The target was a bacterial DUF4440 domain-containing protein, possibly represented here by just one domain. Its binding site combined a largely nonpolar helix face with neighboring strands and loops that carried aromatic, polar and charged side chains.

The target sequence: MTIAMLRSLAACGLLWMAAAASSSAIAQASPPATPVPAARASDVSSLDAIMAAVYDVISGPKGRKRDWNRLRSLFVPGARLIAVHTGKDGVNTARVMSVEDYIQAAGPFLEGEGFFERETHRVIDRYGDIVQVFSTYESRHAASDEKPFQRGINSFQLMYDGHRWWVVTIYWQGERPDRPIPRRYGG

The starting design, a helical minibinder of 93 residues: MDEDEKRFYKAAKEIMDYLEKVIEKGKDKPKSDLKFEQLIFKLSQKSNLKPEFFEFWDIISNVENYSSKELYEEGKEFIEEHEEFKEFFKELK

Backbone model:
Amino acid sequence: MTIAMLRSLAACGLLWMAAAASSSAIAQASPPATPVPAARASDVSSLDAIMAAVYDVISGPKGRKRDWNRLRSLFVPGARLIAVHTGKDGVNTARVMSVEDYIQAAGPFLEGEGFFERETHRVIDRYGDIVQVFSTYESRHAASDEKPFQRGINSFQLMYDGHRWWVVTIYWQGERPDRPIPRRYGG
Amino acid sequence: MDEDEKRFYKAAKEIMDYLEKVIEKGKDKPKSDLKFEQLIFKLSQKSNLKPEFFEFWDIISNVENYSSKELYEEGKEFIEEHEEFKEFFKELK
Repeated sequence: MTIAMLRSLAACGLLWMAAAASSSAIAQASPPATPVPAARASDVSSLDAIMAAVYDVISGPKGRKRDWNRLRSLFVPGARLIAVHTGKDGVNTARVMSVEDYIQAAGPFLEGEGFFERETHRVIDRYGDIVQVFSTYESRHAASDEKPFQRGINSFQLMYDGHRWWVVTIYWQGERPDRPIPRRYGG
Repeated sequence: MDEDEKRFYKAAKEIMDYLEKVIEKGKDKPKSDLKFEQLIFKLSQKSNLKPEFFEFWDIISNVENYSSKELYEEGKEFIEEHEEFKEFFKELK
């Protein structure tokens, strides 16, 4: 997993995924999916539960290794975690990550600096067994910090499979000084 | 300077030092480097604190279009053009 893969999964992920898909199609046609670790029943029993589990699993004080199997257990195989950034030319890019890419890229920061992310506002749309949530977040290095060091919106796509809830995708964008989070999203 | 701004500047220095090191070793492809990816992720967590922080992050994270040397040179130019960055990077004073 490389720097190019973080940006390449967004920009050249299609090209490298196409090339990798060509190689994978030859070597890995219809391989068994990598097993998803068993989830705690209480993490995946409801929409509220799985949303809380996502925020909880990435949160912890400096020096604490996160329970990455817990994180893995929340996402469907092939799920994406996608950071959206606006470049100086005004062109947006999406850094598309697998769950494993996220763990590798984020892990040292979360453990090394301390990181607590919590939801401050939620807007939900639901149809049957699919749900989307605009979830406003704040991040702190210590839970006791009075001010967050960042805010943003996590856009969740979730599904109920008949037995449990799953995260399908999260993509997010951080608040910028020139674009405050609107009041309707808890800004 | 508050603590979050200090963390951004420290992360920025880590990235510049890392780029210099990889250039000295003859590596010119930051987009295939997990260590660089981790540093960029770390920097991104503070990039929205100020417009110039976002601009620096945007420059230095452009691994798809630029070599390590090009990123390093663009980063140095940015630092020289911005007083607060230049002050933190004492070597540029």

All structures and outcomes here were computed rather than measured, so every statement about binding is a prediction. In the starting model, the binder's second helix lay along the target helix that runs through Tyr102 and Glu113, with its first helix near target Phe149 and its third near target His85. Each trial made one substitution in the current lead, the best design up to that point.

Trial 1, F41Y, ranked far lower than the starting design. Binder Phe41, on the second helix, had nestled among target Tyr102, Ala105, Ala106 and Phe109. The tyrosine variant could not be placed reliably, but a plausible reading is that this nonpolar patch had no good way to accommodate an added hydroxyl.

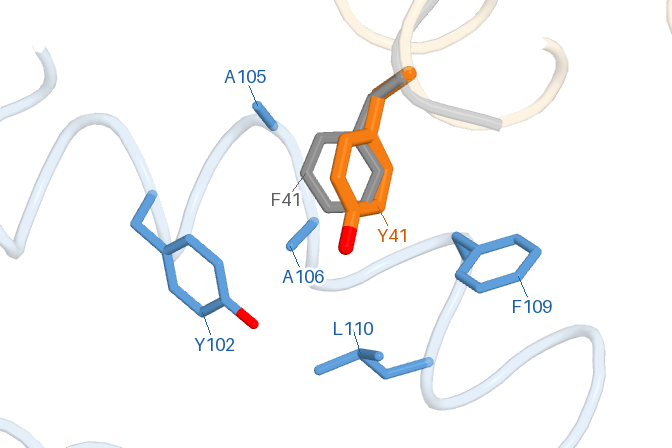
F41Y, overlaid on the earlier design's pose near target Tyr102, Ala105, Ala106 and Phe109, with the old side chain in gray, the new one in orange and target residues in blue. The close-ups each come from a single predicted structure, whose polar contacts are dashed; some don't hold up in repeat predictions, and the text doesn't count them.

In trial 2, Q45L was computed to be strongly unfavorable. One turn along the same helix, binder Gln45 had rested against target Phe109 and hydrogen-bonded to target Gln150. Leucine is similar in size but cannot make that bond, which may be why no dependable binding arrangement emerged.

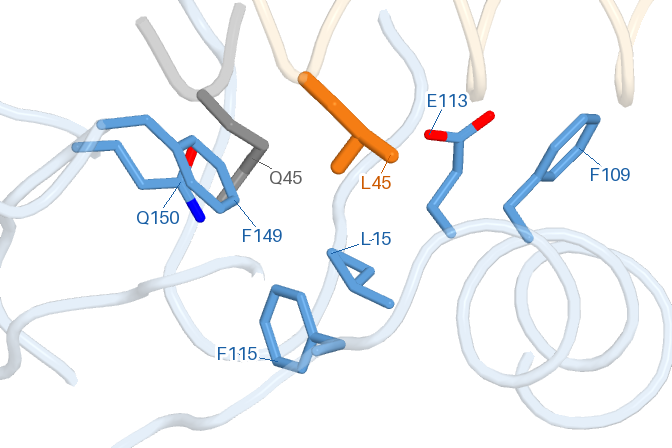
Q45L beside target Phe109, Phe115, Phe149 and Gln150.

Trial 3 introduced K46V, and the design ranked lower. Binder Lys46 had stretched along target His141 and Phe149, donating a hydrogen bond to the histidine. The variant's placement was uncertain, though a short, branched valine would be expected to lose both the reach and the bond.

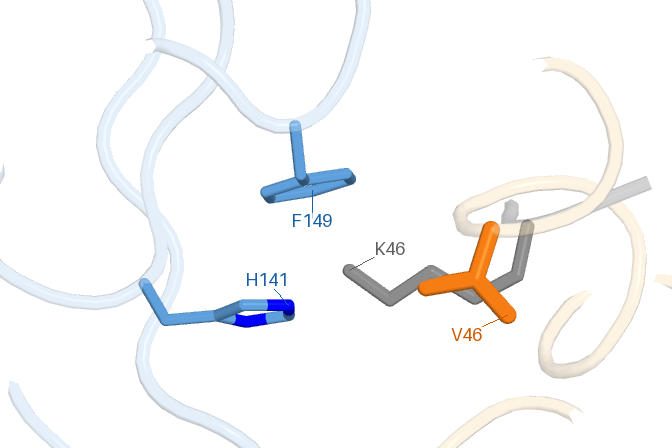
K46V with target His141 and Phe149.

R7H, in trial 4, was computed to be unfavorable. From the first helix, binder Arg7 had formed a salt bridge with target Glu113 while touching and hydrogen-bonding to target His141. Histidine is shorter and mostly neutral, so it probably could not do the same job, although the modeled complex was too uncertain to confirm this.

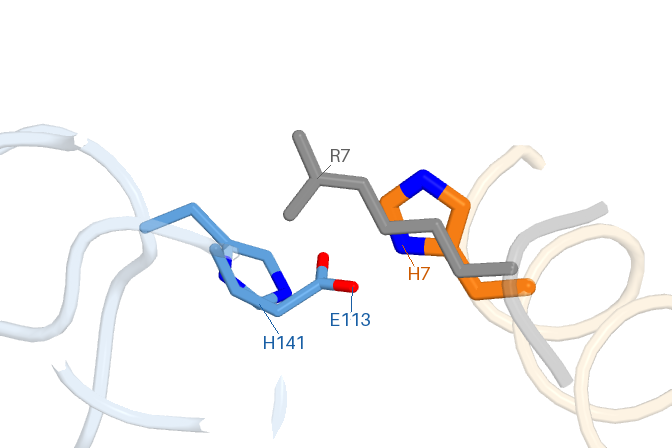
R7H near target Glu113 and His141.

With W57F in trial 5, the design ranked far higher and became the current lead. Both the old and new rings, on the binder's third helix, leaned against target His85. The binder shifted, however, and its Phe54 exchanged a contact with target Thr86 for one with target Arg176. The smaller ring may have let the helix settle more comfortably while keeping an aromatic partner for the histidine.

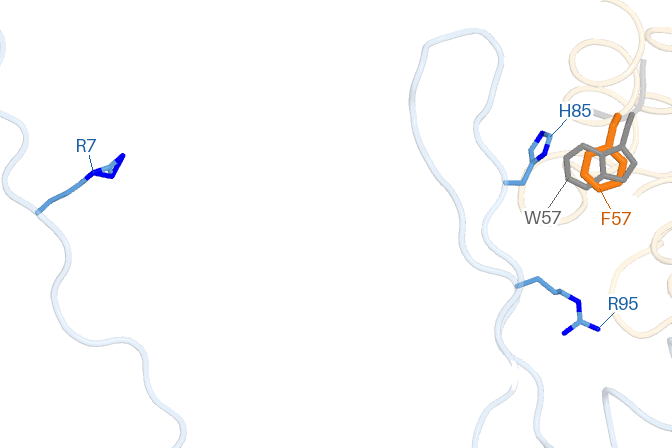
W57F alongside target Arg7, His85 and Arg95.

Trial 6, Q45S, ranked far below the new lead. Binder Gln45 had still been engaging target Phe109 and Gln150, and the serine variant found no convincing fit. Since both nonpolar leucine and small, polar serine fared badly, the position appeared to need glutamine's length and its hydrogen-bonding tip together.

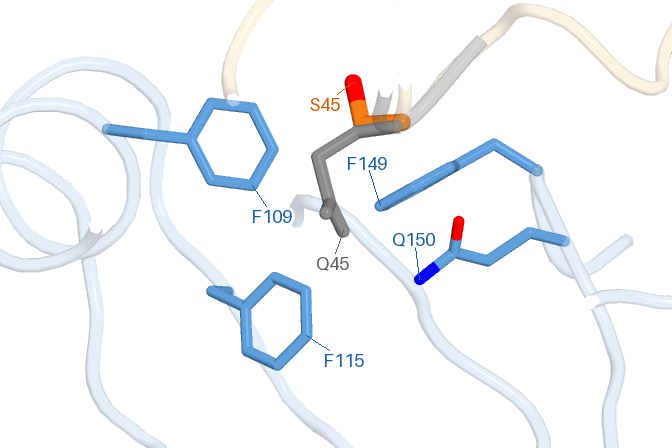
Q45S among target Phe109, Phe115, Phe149 and Gln150.

In trial 7, F54Y left the ranking essentially unchanged and was not kept. Like the phenylalanine before it, binder Tyr54 lay against target Arg176, and it added contact with target Pro177 and a hydrogen bond to the backbone of target Glu175. Meanwhile, binder Glu55 lost touch with target Lys88, so gains and losses may have canceled.

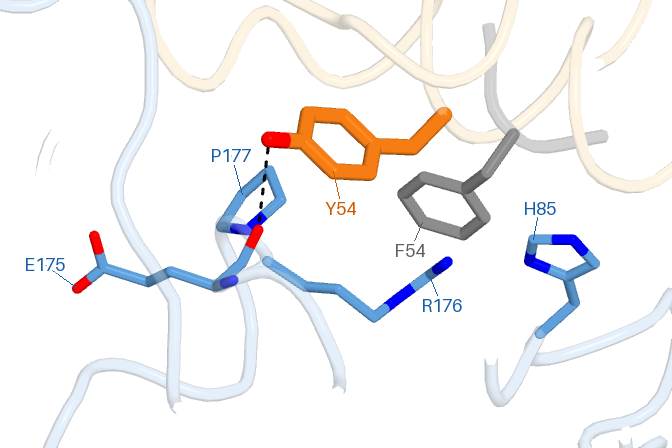
F54Y with target Glu175, Arg176 and Pro177.

The L49V substitution of trial 8 was computed to be highly unfavorable. Binder Leu49 had only grazed target Phe149 and Pro177, and valine grazed the proline alone. The damage seemed indirect: the binder moved, its Asp4 left target Phe149, and its Lys46 gave up target His141 for a salt bridge with target Glu113.

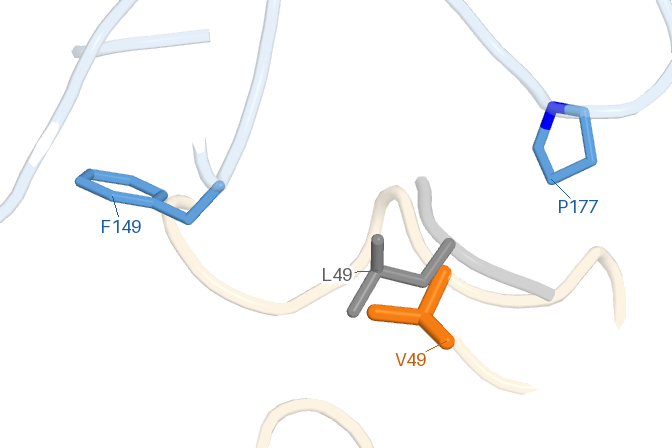
L49V near target Phe149 and Pro177.

Trial 9 made R7N, which ranked much lower. Where the arginine had engaged target Glu113 and His141, asparagine made no lasting contact. Binder Asp4 and Lys46 also came away from target Phe149, and binder Asn48 from target Arg176. Together with the histidine result, this suggested that a long, positive side chain here helped steady the wider interface.

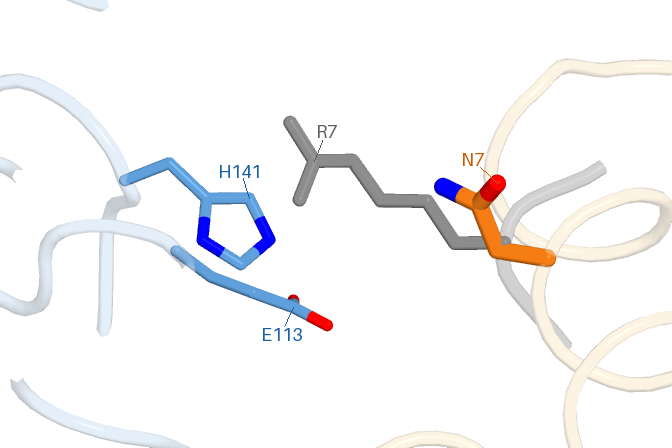
R7N beside target Glu113 and His141.

N48R, in trial 10, also ranked far lower. Binder Asn48 had sat against target Arg176, and the variant had no trustworthy placement. Bringing a bulky positive side chain up to another arginine could have caused repulsion, crowding or both.

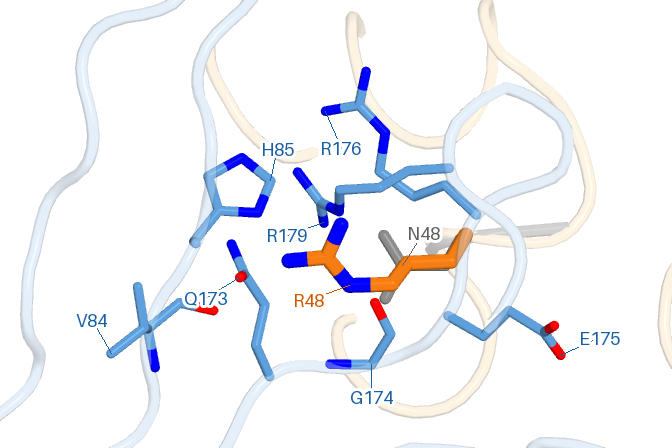
N48R, overlaid on the earlier design's pose near target His85, Gly174, Glu175 and Arg176.

In trial 11, K46Y was computed to be favorable, and it joined W57F in the current lead. Binder Tyr46 preserved the lysine's contacts with target His141 and Phe149, including the hydrogen bond to the histidine, and also reached target Phe109. Binder Arg7 lost its own hydrogen bond to target His141. Unlike valine, tyrosine offers a broad ring and a polar tip, which likely suited this cluster of aromatic residues.

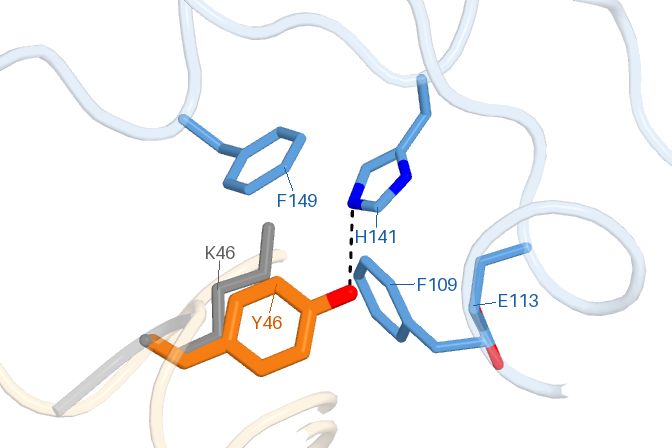
K46Y among target Phe109, Glu113, His141 and Phe149.

Trial 12, D4N, ranked about level with the current lead and was not carried forward. Aspartate and asparagine both touched target Phe149 from the first helix, although the binder shifted and its Tyr46 no longer pressed against target His141. The negative charge at position 4 seemed to matter little.

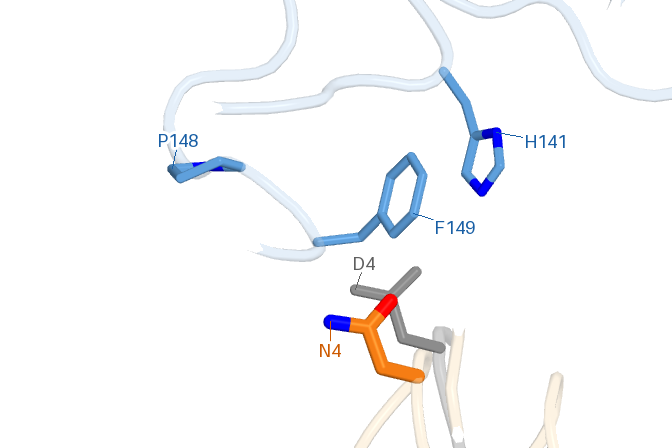
D4N with target His141, Pro148 and Phe149.

Trial 13 applied F54Y to the lead that now carried Tyr46, and it ranked higher, becoming the current lead. As the binder repositioned, its ring at position 54 moved from target Arg176 to target Thr86. Binder Asn48 gained a hydrogen bond to the backbone of target Gly174, while binder Tyr46 lost its packing against target His141. The same substitution had been neutral alongside binder Lys46, so its value apparently depended on the rest of the interface.

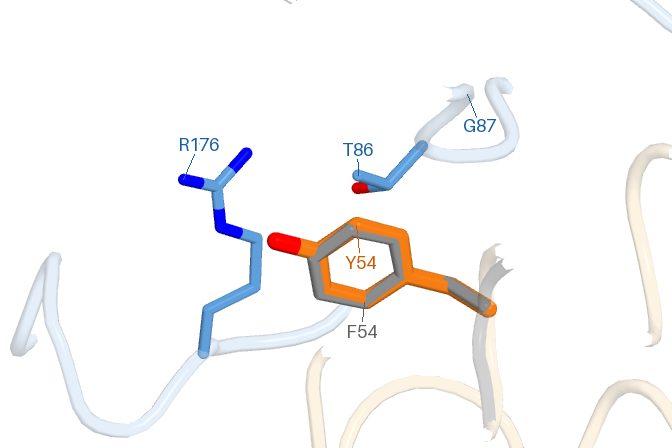
F54Y near target Thr86, Gly87 and Arg176, with the old binder overlaid on the new pose.

With F41V in trial 14, the design ranked far lower. Valine still met target Ala105 and Ala106 but lost the phenylalanine's contacts with target Tyr102 and Phe109. The binder shifted, and a contact gained between its Glu37 and target Ala105 did not compensate. Read alongside F41Y, this pointed to a patch that preferred a full-sized ring without a polar tip.

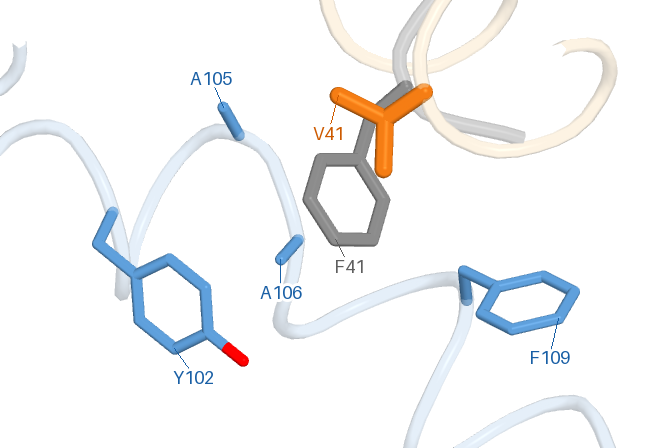
F41V beside target Tyr102, Ala105, Ala106 and Phe109.

Trial 15 repeated L49V, which was computed to be roughly neutral, so the lead kept its leucine. Valine again brushed target Pro177 and lost the faint contact with target Phe149. This time the binder stayed in place, with its Tyr46 regaining packing against target His141 and its Asn48 losing the bond to target Gly174. The tyrosines acquired since trial 8 may have made the interface more tolerant.

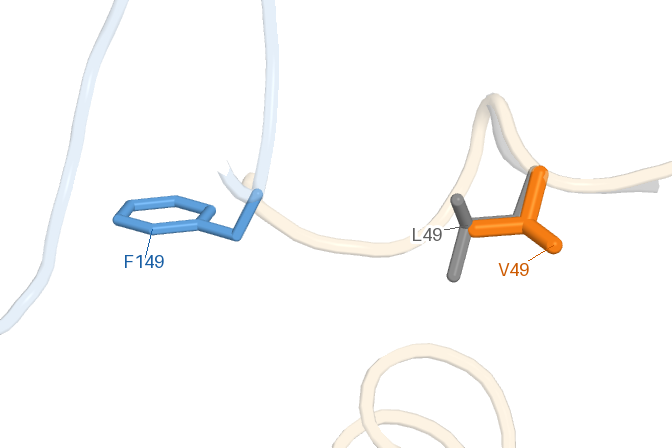
L49V next to target Phe149.

In trial 16, Q38K was computed to be strongly unfavorable. Binder Gln38 had hydrogen-bonded to the backbone of target Gln104 and lain across target Ala105 and Pro108, whereas lysine kept only the proline contact. The salt bridge from binder Lys42 to target Glu113 also disappeared, although binder Tyr46 settled back against target His141. A neutral amide probably suited this close approach to the target helix better than a charged amine.

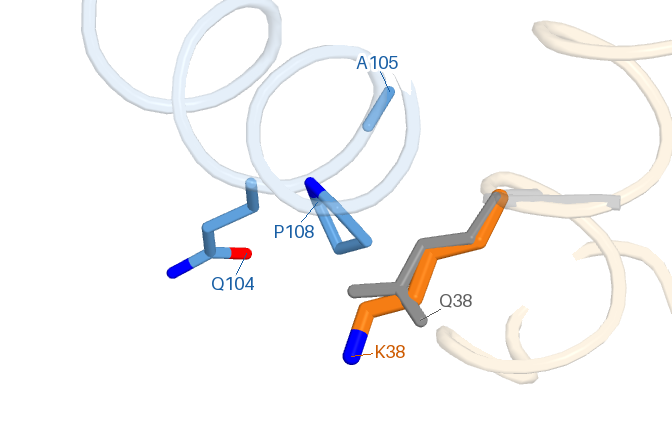
Q38K with target Gln104, Ala105 and Pro108.

K42T, the substitution in trial 17, ranked lower. Threonine retained the lysine's contact with target Phe109 but could not form its salt bridge with target Glu113. In the shifted complex, binder Arg7 paired with that glutamate instead and binder Tyr46 leaned on target His141, while binder Asn48 lost its bond to target Gly174. The replacement salt bridge apparently did not make up for the losses.

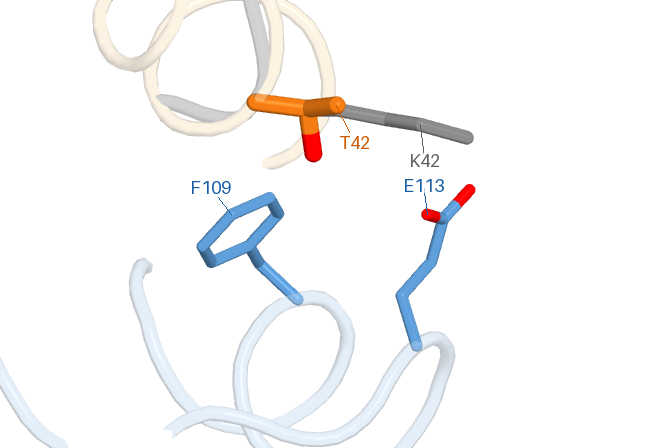
K42T near target Phe109 and Glu113.

Trial 18 introduced N62W, which ranked far below the current lead. Binder Asn62, in a loop, had no consistent partner on the target, and tryptophan reached target Thr93. Binder Tyr46 also regained packing against target His141, but the salt bridge from binder Lys42 to target Glu113 and the hydrogen bond from binder Asn48 to target Gly174 were lost. The added bulk seemed to win a peripheral contact at the expense of more useful polar ones.

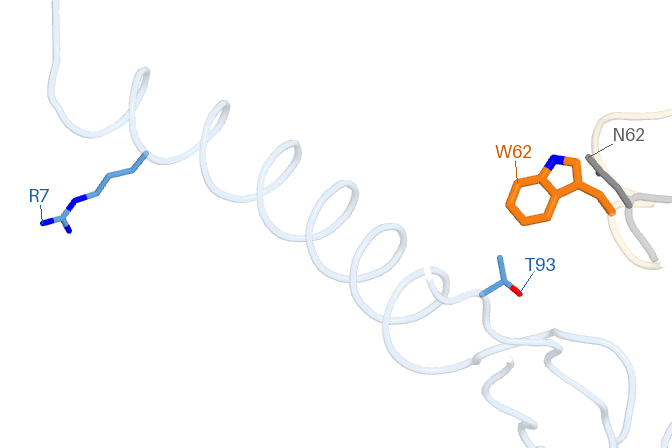
N62W alongside target Arg7 and Thr93.

The best design overall came from trial 13 and carried W57F, K46Y and F54Y. It ranked far higher than the starting design, and its interface was predicted with confidence.

Its sequence: MDEDEKRFYKAAKEIMDYLEKVIEKGKDKPKSDLKFEQLIFKLSQYSNLKPEFYEFFDIISNVENYSSKELYEEGKEFIEEHEEFKEFFKELK

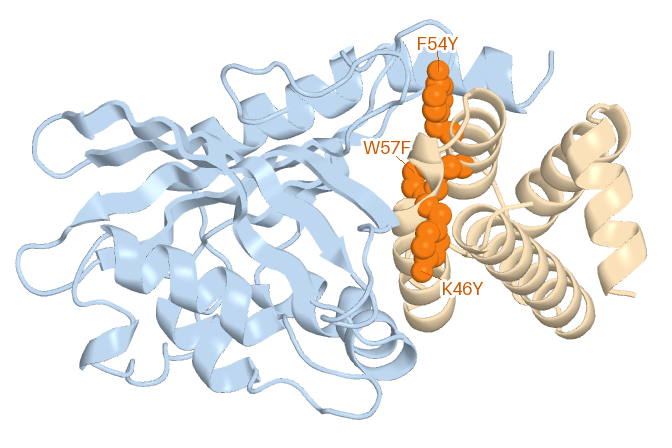
The whole final complex, with the target in pale blue, the binder in pale orange and the side chains changed by K46Y, F54Y and W57F as orange spheres.

Against this target, the predictions favored an interface carried by the binder's second helix. Position 41 did best with phenylalanine spanning the patch from target Tyr102 to Phe109. Glutamines at 38 and 45 flanked it, combining packing with hydrogen bonds to the target's Gln104 backbone and to its Gln150. Lysine at 42 supplied a positive partner for target Glu113, tyrosine at 46 met the target's aromatic cluster while bonding to its His141, and a compact, neutral asparagine at 48 suited the loop around target Arg176.

Beyond that helix, the predictions favored a long arginine at binder position 7, phenylalanine over tryptophan at 57, and tyrosine at 54 once binder Tyr46 was present. They disfavored shortening the side chains at 7, 41, 42, 45 and 46, adding a hydroxyl at 41, removing the polar tip at 45, placing positive charge at 38 or 48, and putting a bulky ring at 62. Leucine was the safer choice at 49, where, as at 54, the computed effect of a substitution depended on the design that received it.